# Designing an antibody Fv against a substrate binding domain

The target is a substrate binding domain-containing protein from Pseudomonadota.

Target sequence: FCPVDVAIRYGLNQDANYIALPLAEWNRRVLVASPDYLARHGRPLTPDALQQHACLLYMQHSRVYDKWQLGNRTVQVRGPLVSDDADVIRRLAIQGEGIVYKSWLDVSANIAAGELEIVLPELIGEPTPLALVCPHRKQLTPAVTQLHL

Starting Fv, numbered sequentially along each chain: VH: DVQLQESGPSLVKPSQTLSLTCSVTGDSITYKAWSWIRKFPGNRLEYMGYVLSEGFLAYNPSLKSRISITRDTSKNQYYLDLNSVTTEDTATYYCANSGSKYWGQGTLVTVSA VL: DIVLTQSPATLSVTPGNSVSLSCRASQSVEGKIHWYQQKSHESPRLLIKAASTLESGIPSRFSGSGSGTDFTLSINSVETEDFGMYFCQQTLEPHFTFGGGTKLEIK

The two are predicted to dock like this:
Amino acid sequence: FCPVDVAIRYGLNQDANYIALPLAEWNRRVLVASPDYLARHGRPLTPDALQQHACLLYMQHSRVYDKWQLGNRTVQVRGPLVSDDADVIRRLAIQGEGIVYKSWLDVSANIAAGELEIVLPELIGEPTPLALVCPHRKQLTPAVTQLHL
Amino acid sequence: DVQLQESGPSLVKPSQTLSLTCSVTGDSITYKAWSWIRKFPGNRLEYMGYVLSEGFLAYNPSLKSRISITRDTSKNQYYLDLNSVTTEDTATYYCANSGSKYWGQGTLVTVSA
Amino acid sequence: DIVLTQSPATLSVTPGNSVSLSCRASQSVEGKIHWYQQKSHESPRLLIKAASTLESGIPSRFSGSGSGTDFTLSINSVETEDFGMYFCQQTLEPHFTFGGGTKLEIK
């Protein structure tokens, strides 16, 4: 068994200090909400309709991510909750508390399990490419390479 | 209500590709993930994978090199291709919606020379 | 992979009696377990989602409980229509593993 130091990061294409192996360059943010939420509040049919919905917002380093890029538009959204814990945001969406705008990879299992549905699927969300990041070349072991595959 | 129906061959020879179609009525396939699941002789169920759209899919790792799940939203259909089959792929194949509330009838596919 | 172990493999019961079926996961699946019934020549039927939520249209004699690794499907006062196979499925991690099933049969 060889120890490996790896990280899974979004948006690290500019960092020269890492070896980055692409995992999902096609990954994008998607709008999702639970079937229960949509049954109670209706499904938004346009980006502007999001302003009349509960949008659950992520915050990092005191920056609130309340401007959601959808296709060629950016919509400023509002909602009852801001959290710096992305997992809390996802779990609250599953519980029917609102609409979230998250990486496909973060919510794909929930979509497949029927806990969340995509909203406005015709609008392509913000790119969020995913990479496996290794601090040093010598840490590219067969195990790390297998994770990439 | 949502209805799913599998169609395709019931007999496939070893080393060939198994190709099945799932036709969906009562819901658009555009907004949700759609799955293939199979049941082996002896009542063992295996989740094969799902598709939402091109690039948004996941496959059972045991099938990853052999499986392809695709869709055609204009026909409201999605498809299973399983390459290089062996007799161990003999099973009843089901299509199912996300959350696995609605299932097709299932189609028995036998892999035999 | 998350392995789900169902026990017993076969359970013989007289109609009117109550039974409990076990599903044990090899690691925590939180509460993300679905339960299915499959009768002869039918497709699987979703009974319970998320460990304890009864699917609409399922009789109230069915209930689910458990969290983490140990889950139970209970049938209060088994009816003749309840005989068949029962499967659990974890829905935490993709490829959503199924248990091996419990056959419920008439005693």

All structures and effects on binding here are computed predictions, not measurements.

## Step 1: Heavy-chain G99F and light-chain L92H

What do heavy-chain G99F and light-chain L92H do to binding? Together they are predicted to weaken it, so the starting design stays.

Heavy-chain G99, in CDR-H3, forms backbone hydrogen bonds with target A112 and A113, while light-chain L92, in CDR-L3, only grazes target A109. The variant cannot be placed reliably on the target. A ring may crowd glycine's close approach, but either mutation could be responsible.

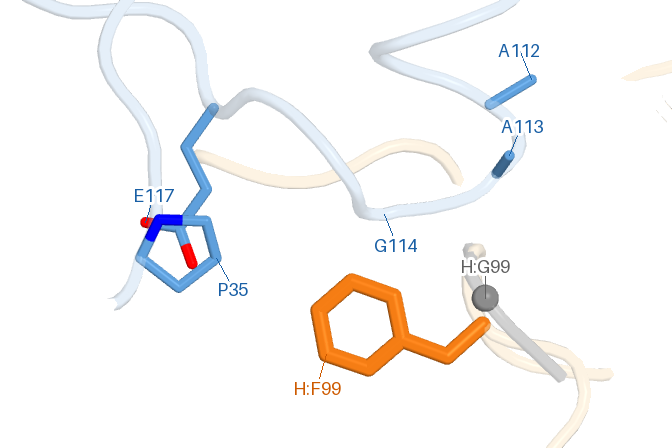
Heavy-chain G99F near target A112, A113 and G114, with the old side chain gray, the new one orange and the target's residues blue. The close-ups each come from a single predicted structure, whose polar contacts are dashed; a bond that most other predictions lack is treated as absent in the text.

## Step 2: Heavy-chain Y31V

Does Y31V tend to improve or spoil binding? It greatly improves predicted binding, giving the best design so far.

In CDR-H1, tyrosine touches only target P121. Valine also reaches target R43 and I118, and its backbone hydrogen-bonds to that of I118. Among other shifts, heavy-chain T30 meets target P121 and heavy-chain Y50 loses a hydrogen bond to target S108. The smaller side chain may let the loop settle closer.

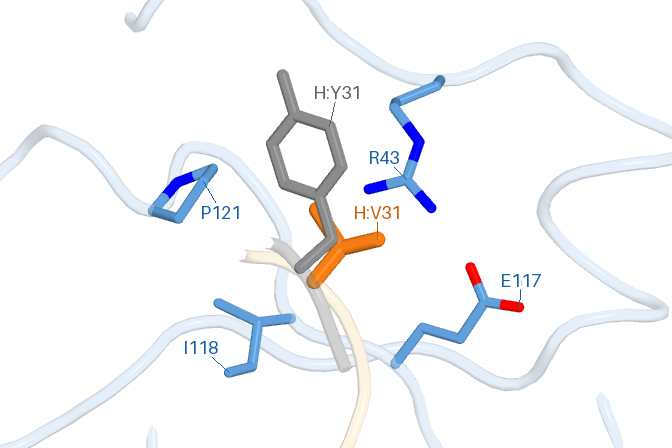
Heavy-chain Y31V with target R43, I118 and P121.

## Step 3: Heavy-chain F56L

Does the F56L variant bind better or worse than the best design so far? Worse, by prediction, so phenylalanine stays.

Either residue at this CDR-H2 position lies against target W26 and W104. Heavy-chain Y50 gains hydrogen bonds to target S108, but heavy-chain V31 loses its packing with target I118, as does light-chain F96 with target A113. An aromatic ring probably suits the two tryptophans better.

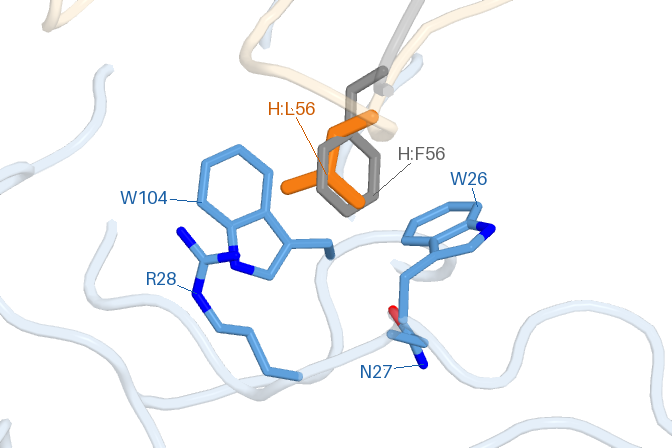
Heavy-chain F56L beside target W26 and W104.

## Step 4: Heavy-chain S98K

What does S98K do to binding? It sharply weakens modelled binding and is dropped.

This CDR-H3 serine rests against A112 in a target helix. With lysine, no dependable complex emerges, perhaps because a long, charged side chain has no room there.

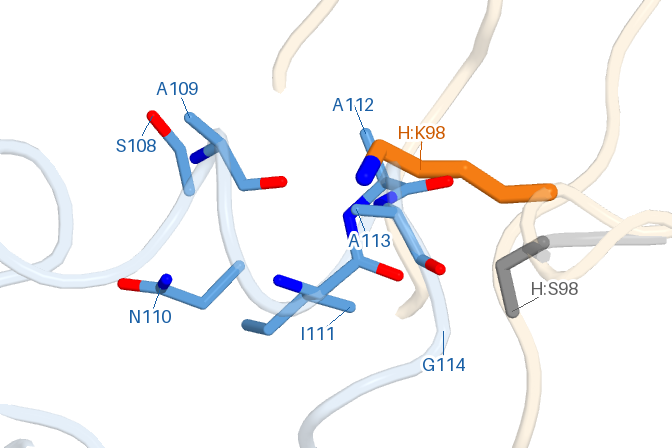
Heavy-chain S98K, overlaid on the earlier design's pose, near target I111, A112 and A113.

## Step 5: Heavy-chain A33V

Is A33V likely to help or harm binding? It is expected to harm it, so alanine remains.

This CDR-H1 alanine touches target I111 and A112, and valine adds target W104. However, heavy-chain T30 loses target P121, and heavy-chain V31 loses target R43 and its backbone bond to I118. The added bulk seems to displace the loop.

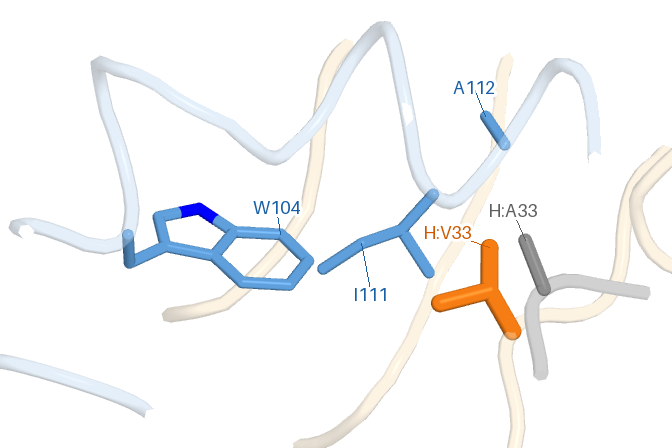
Heavy-chain A33V with target W104, I111 and A112.

## Step 6: Heavy-chain A33W

Would A33W bind better or worse than the best design so far? Far worse, in the prediction, and it is set aside.

Where alanine fits against target I111 and A112, tryptophan leaves the binding arrangement uncertain. Taken with valine, this suggests a tight space.

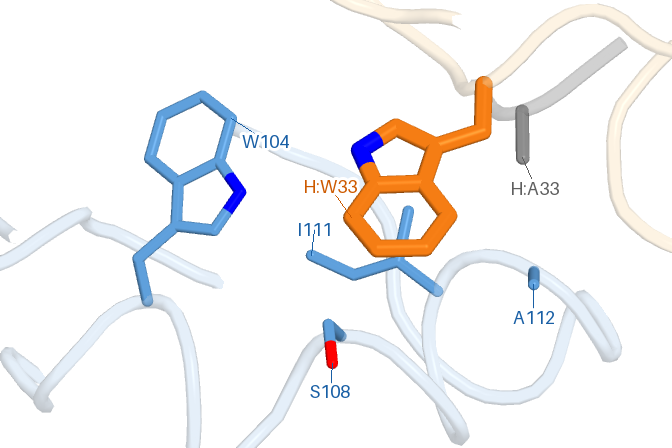
Heavy-chain A33W near target W104, S108, I111 and A112.

## Step 7: Heavy-chain K32E and G99D

How do K32E and G99D affect binding? Computed binding falls steeply, and neither is kept.

K32, in CDR-H1, forms a salt bridge with target E117, and G99 bonds to the backbone of target A112 and A113. The variant has no trustworthy placement. Both new acidic side chains could repel E117, though this step cannot separate their effects.

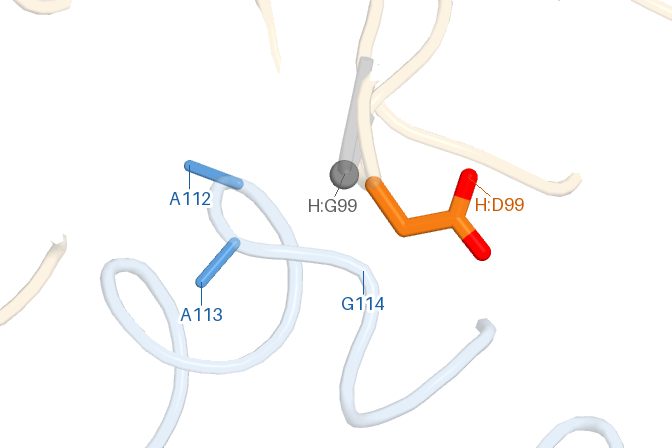
Heavy-chain G99D, overlaid on the earlier design's pose, near target A112, A113 and G114.

## Step 8: Heavy-chain T30L

Does T30L tend to improve or spoil binding? It improves predicted binding and is carried forward.

Threonine at this CDR-H1 position contacts target P121, while leucine also reaches target E122. Its longer, nonpolar side chain may cover the proline ring more fully.

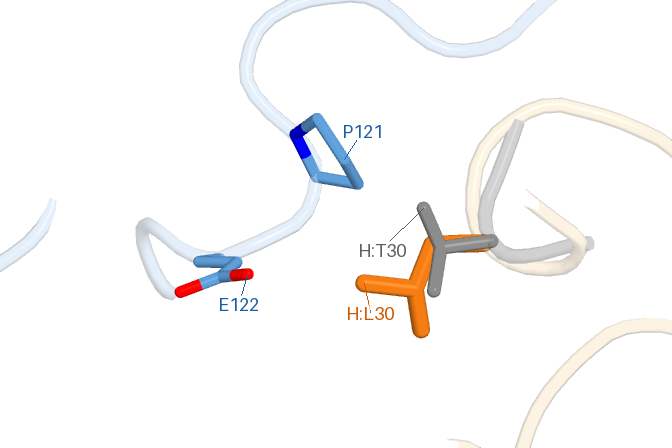
Heavy-chain T30L beside target P121 and E122.

## Step 9: Heavy-chain L30I

Is L30I better or worse than the best design so far? Modelled binding is far worse, so leucine stays.

Isoleucine keeps target P121 but loses E122, while heavy-chain G99 gains a backbone bond to target A112. Like threonine, isoleucine branches next to the backbone, which may fit this spot less well.

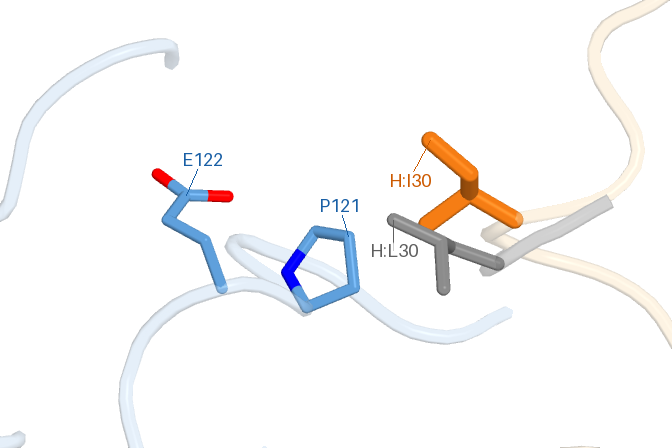
Heavy-chain L30I beside target P121 and E122.

## Step 10: Heavy-chain V31Y and K32R

What do V31Y and K32R do to binding? They are predicted to strengthen it, and both join the best design so far.

The returning tyrosine keeps valine's contacts with target R43 and P121, plus the backbone bond to target I118 that it lacked at the start. Arginine preserves the salt bridge to target E117, despite nearing the target's positive R43. Light-chain K49 gains a salt bridge to target D36, and heavy-chain L52 loses target S108. Neither mutation can be credited alone, but position 31 evidently need not be small.

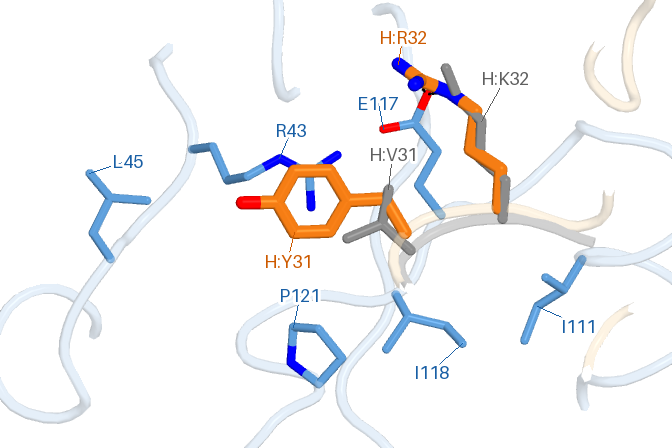
Heavy-chain V31Y and K32R with target R43, E117, I118 and P121.

## Step 11: Heavy-chain L30Y

Does L30Y help or hurt binding? It badly hurts computed binding and is discarded.

Tyrosine touches target P121 as leucine does, but the bridge from light-chain K49 to target D36 disappears. The bulky ring may shift how the Fv sits.

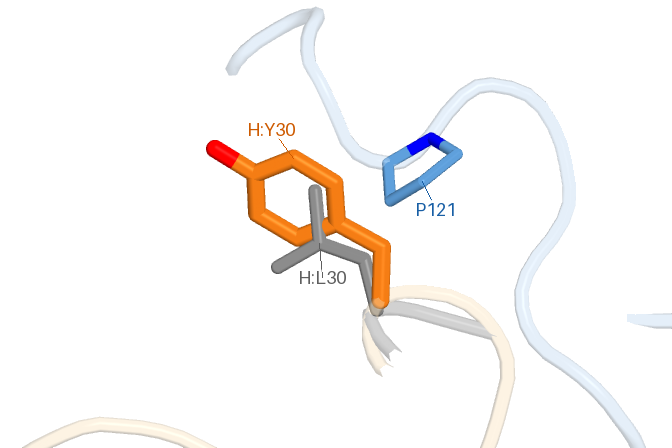
Heavy-chain L30Y beside target P121.

## Step 12: Heavy-chain L30F

Would L30F bind better or worse than the best design so far? It is expected to bind far worse, so leucine remains.

Phenylalanine also keeps target P121 while the bridge to target D36 is lost. That points to the ring, more than tyrosine's hydroxyl, as the likely problem.

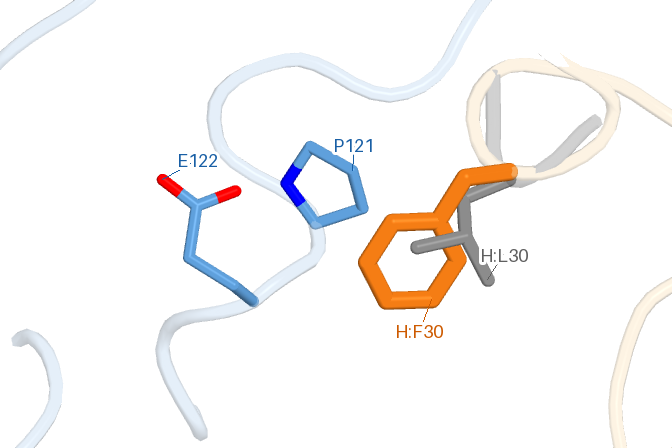
Heavy-chain L30F beside target P121 and E122.

## Step 13: Heavy-chain G99D

What does G99D do on its own? It greatly weakens predicted binding, and glycine stays.

Glycine's backbone bond to target A113 goes, and aspartate sits near the target's negative E117. Heavy-chain F56 picks up target L105, but the bridge to target D36 breaks. Repulsion and lost backbone pairing probably both contribute.

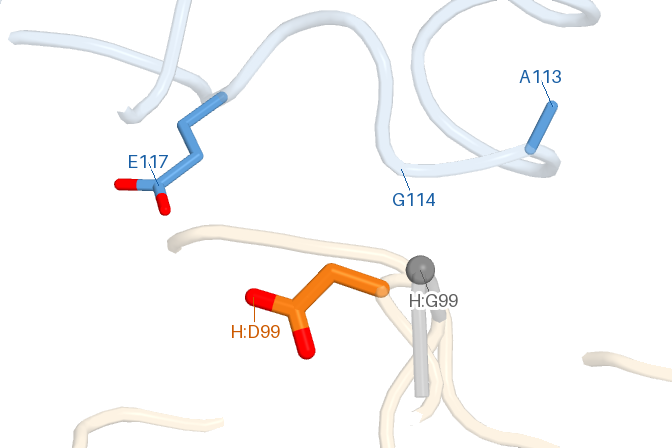
Heavy-chain G99D with target A113, G114 and E117.

## Step 14: Heavy-chain L30I

With heavy-chain Y31 and R32 in place, does L30I improve or spoil binding? It is predicted to spoil it and is not kept.

Both residues touch only target P121, so the contacts do not explain the drop.

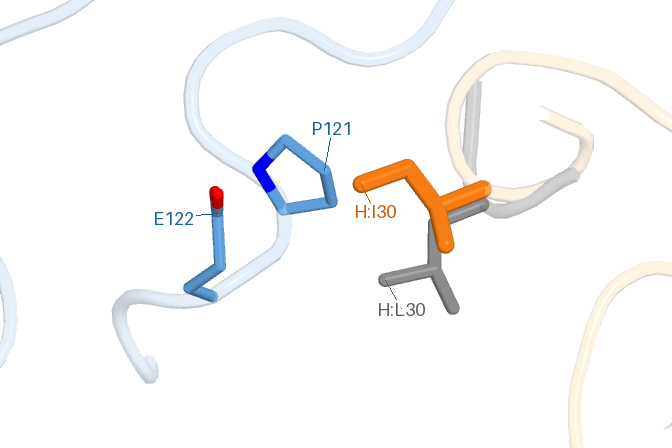
Heavy-chain L30I near target P121 and E122.

## What this target wants

The best design overall comes from step 10. It differs from the start by heavy-chain T30L and K32R and is predicted to bind far better, with a confidently modelled interface.

Final Fv: VH: DVQLQESGPSLVKPSQTLSLTCSVTGDSILYRAWSWIRKFPGNRLEYMGYVLSEGFLAYNPSLKSRISITRDTSKNQYYLDLNSVTTEDTATYYCANSGSKYWGQGTLVTVSA VL: DIVLTQSPATLSVTPGNSVSLSCRASQSVEGKIHWYQQKSHESPRLLIKAASTLESGIPSRFSGSGSGTDFTLSINSVETEDFGMYFCQQTLEPHFTFGGGTKLEIK

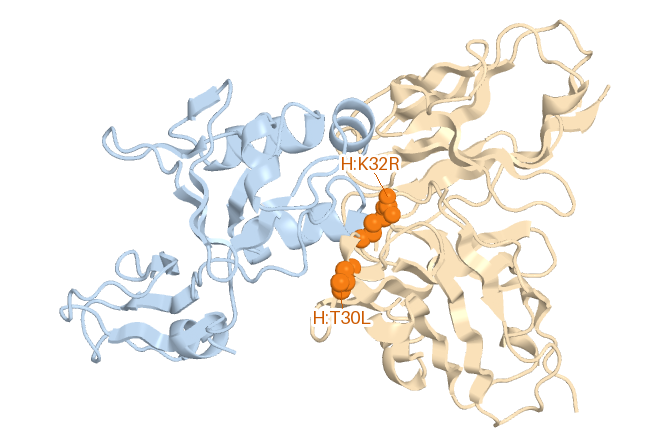
The final complex, with the target pale blue, the binder pale orange and side chains that differ from the start as orange spheres.

In the heavy chain, the predictions favor leucine at 30 against target P121, a backbone bond from 31 (valine or tyrosine) to target I118, and a positive side chain at 32 for target E117. They prefer aromatic F56 against target W26 and W104, and small A33, S98 and G99 against target A112 and A113. In the light chain, the favored design has F96 on those same alanines, with K32 and K49 bridging to target E115 and D36, respectively.

The predictions disfavor isoleucine or aromatic rings at heavy-chain 30, extra bulk at 33, leucine at 56, lysine at 98 and aspartate at 99.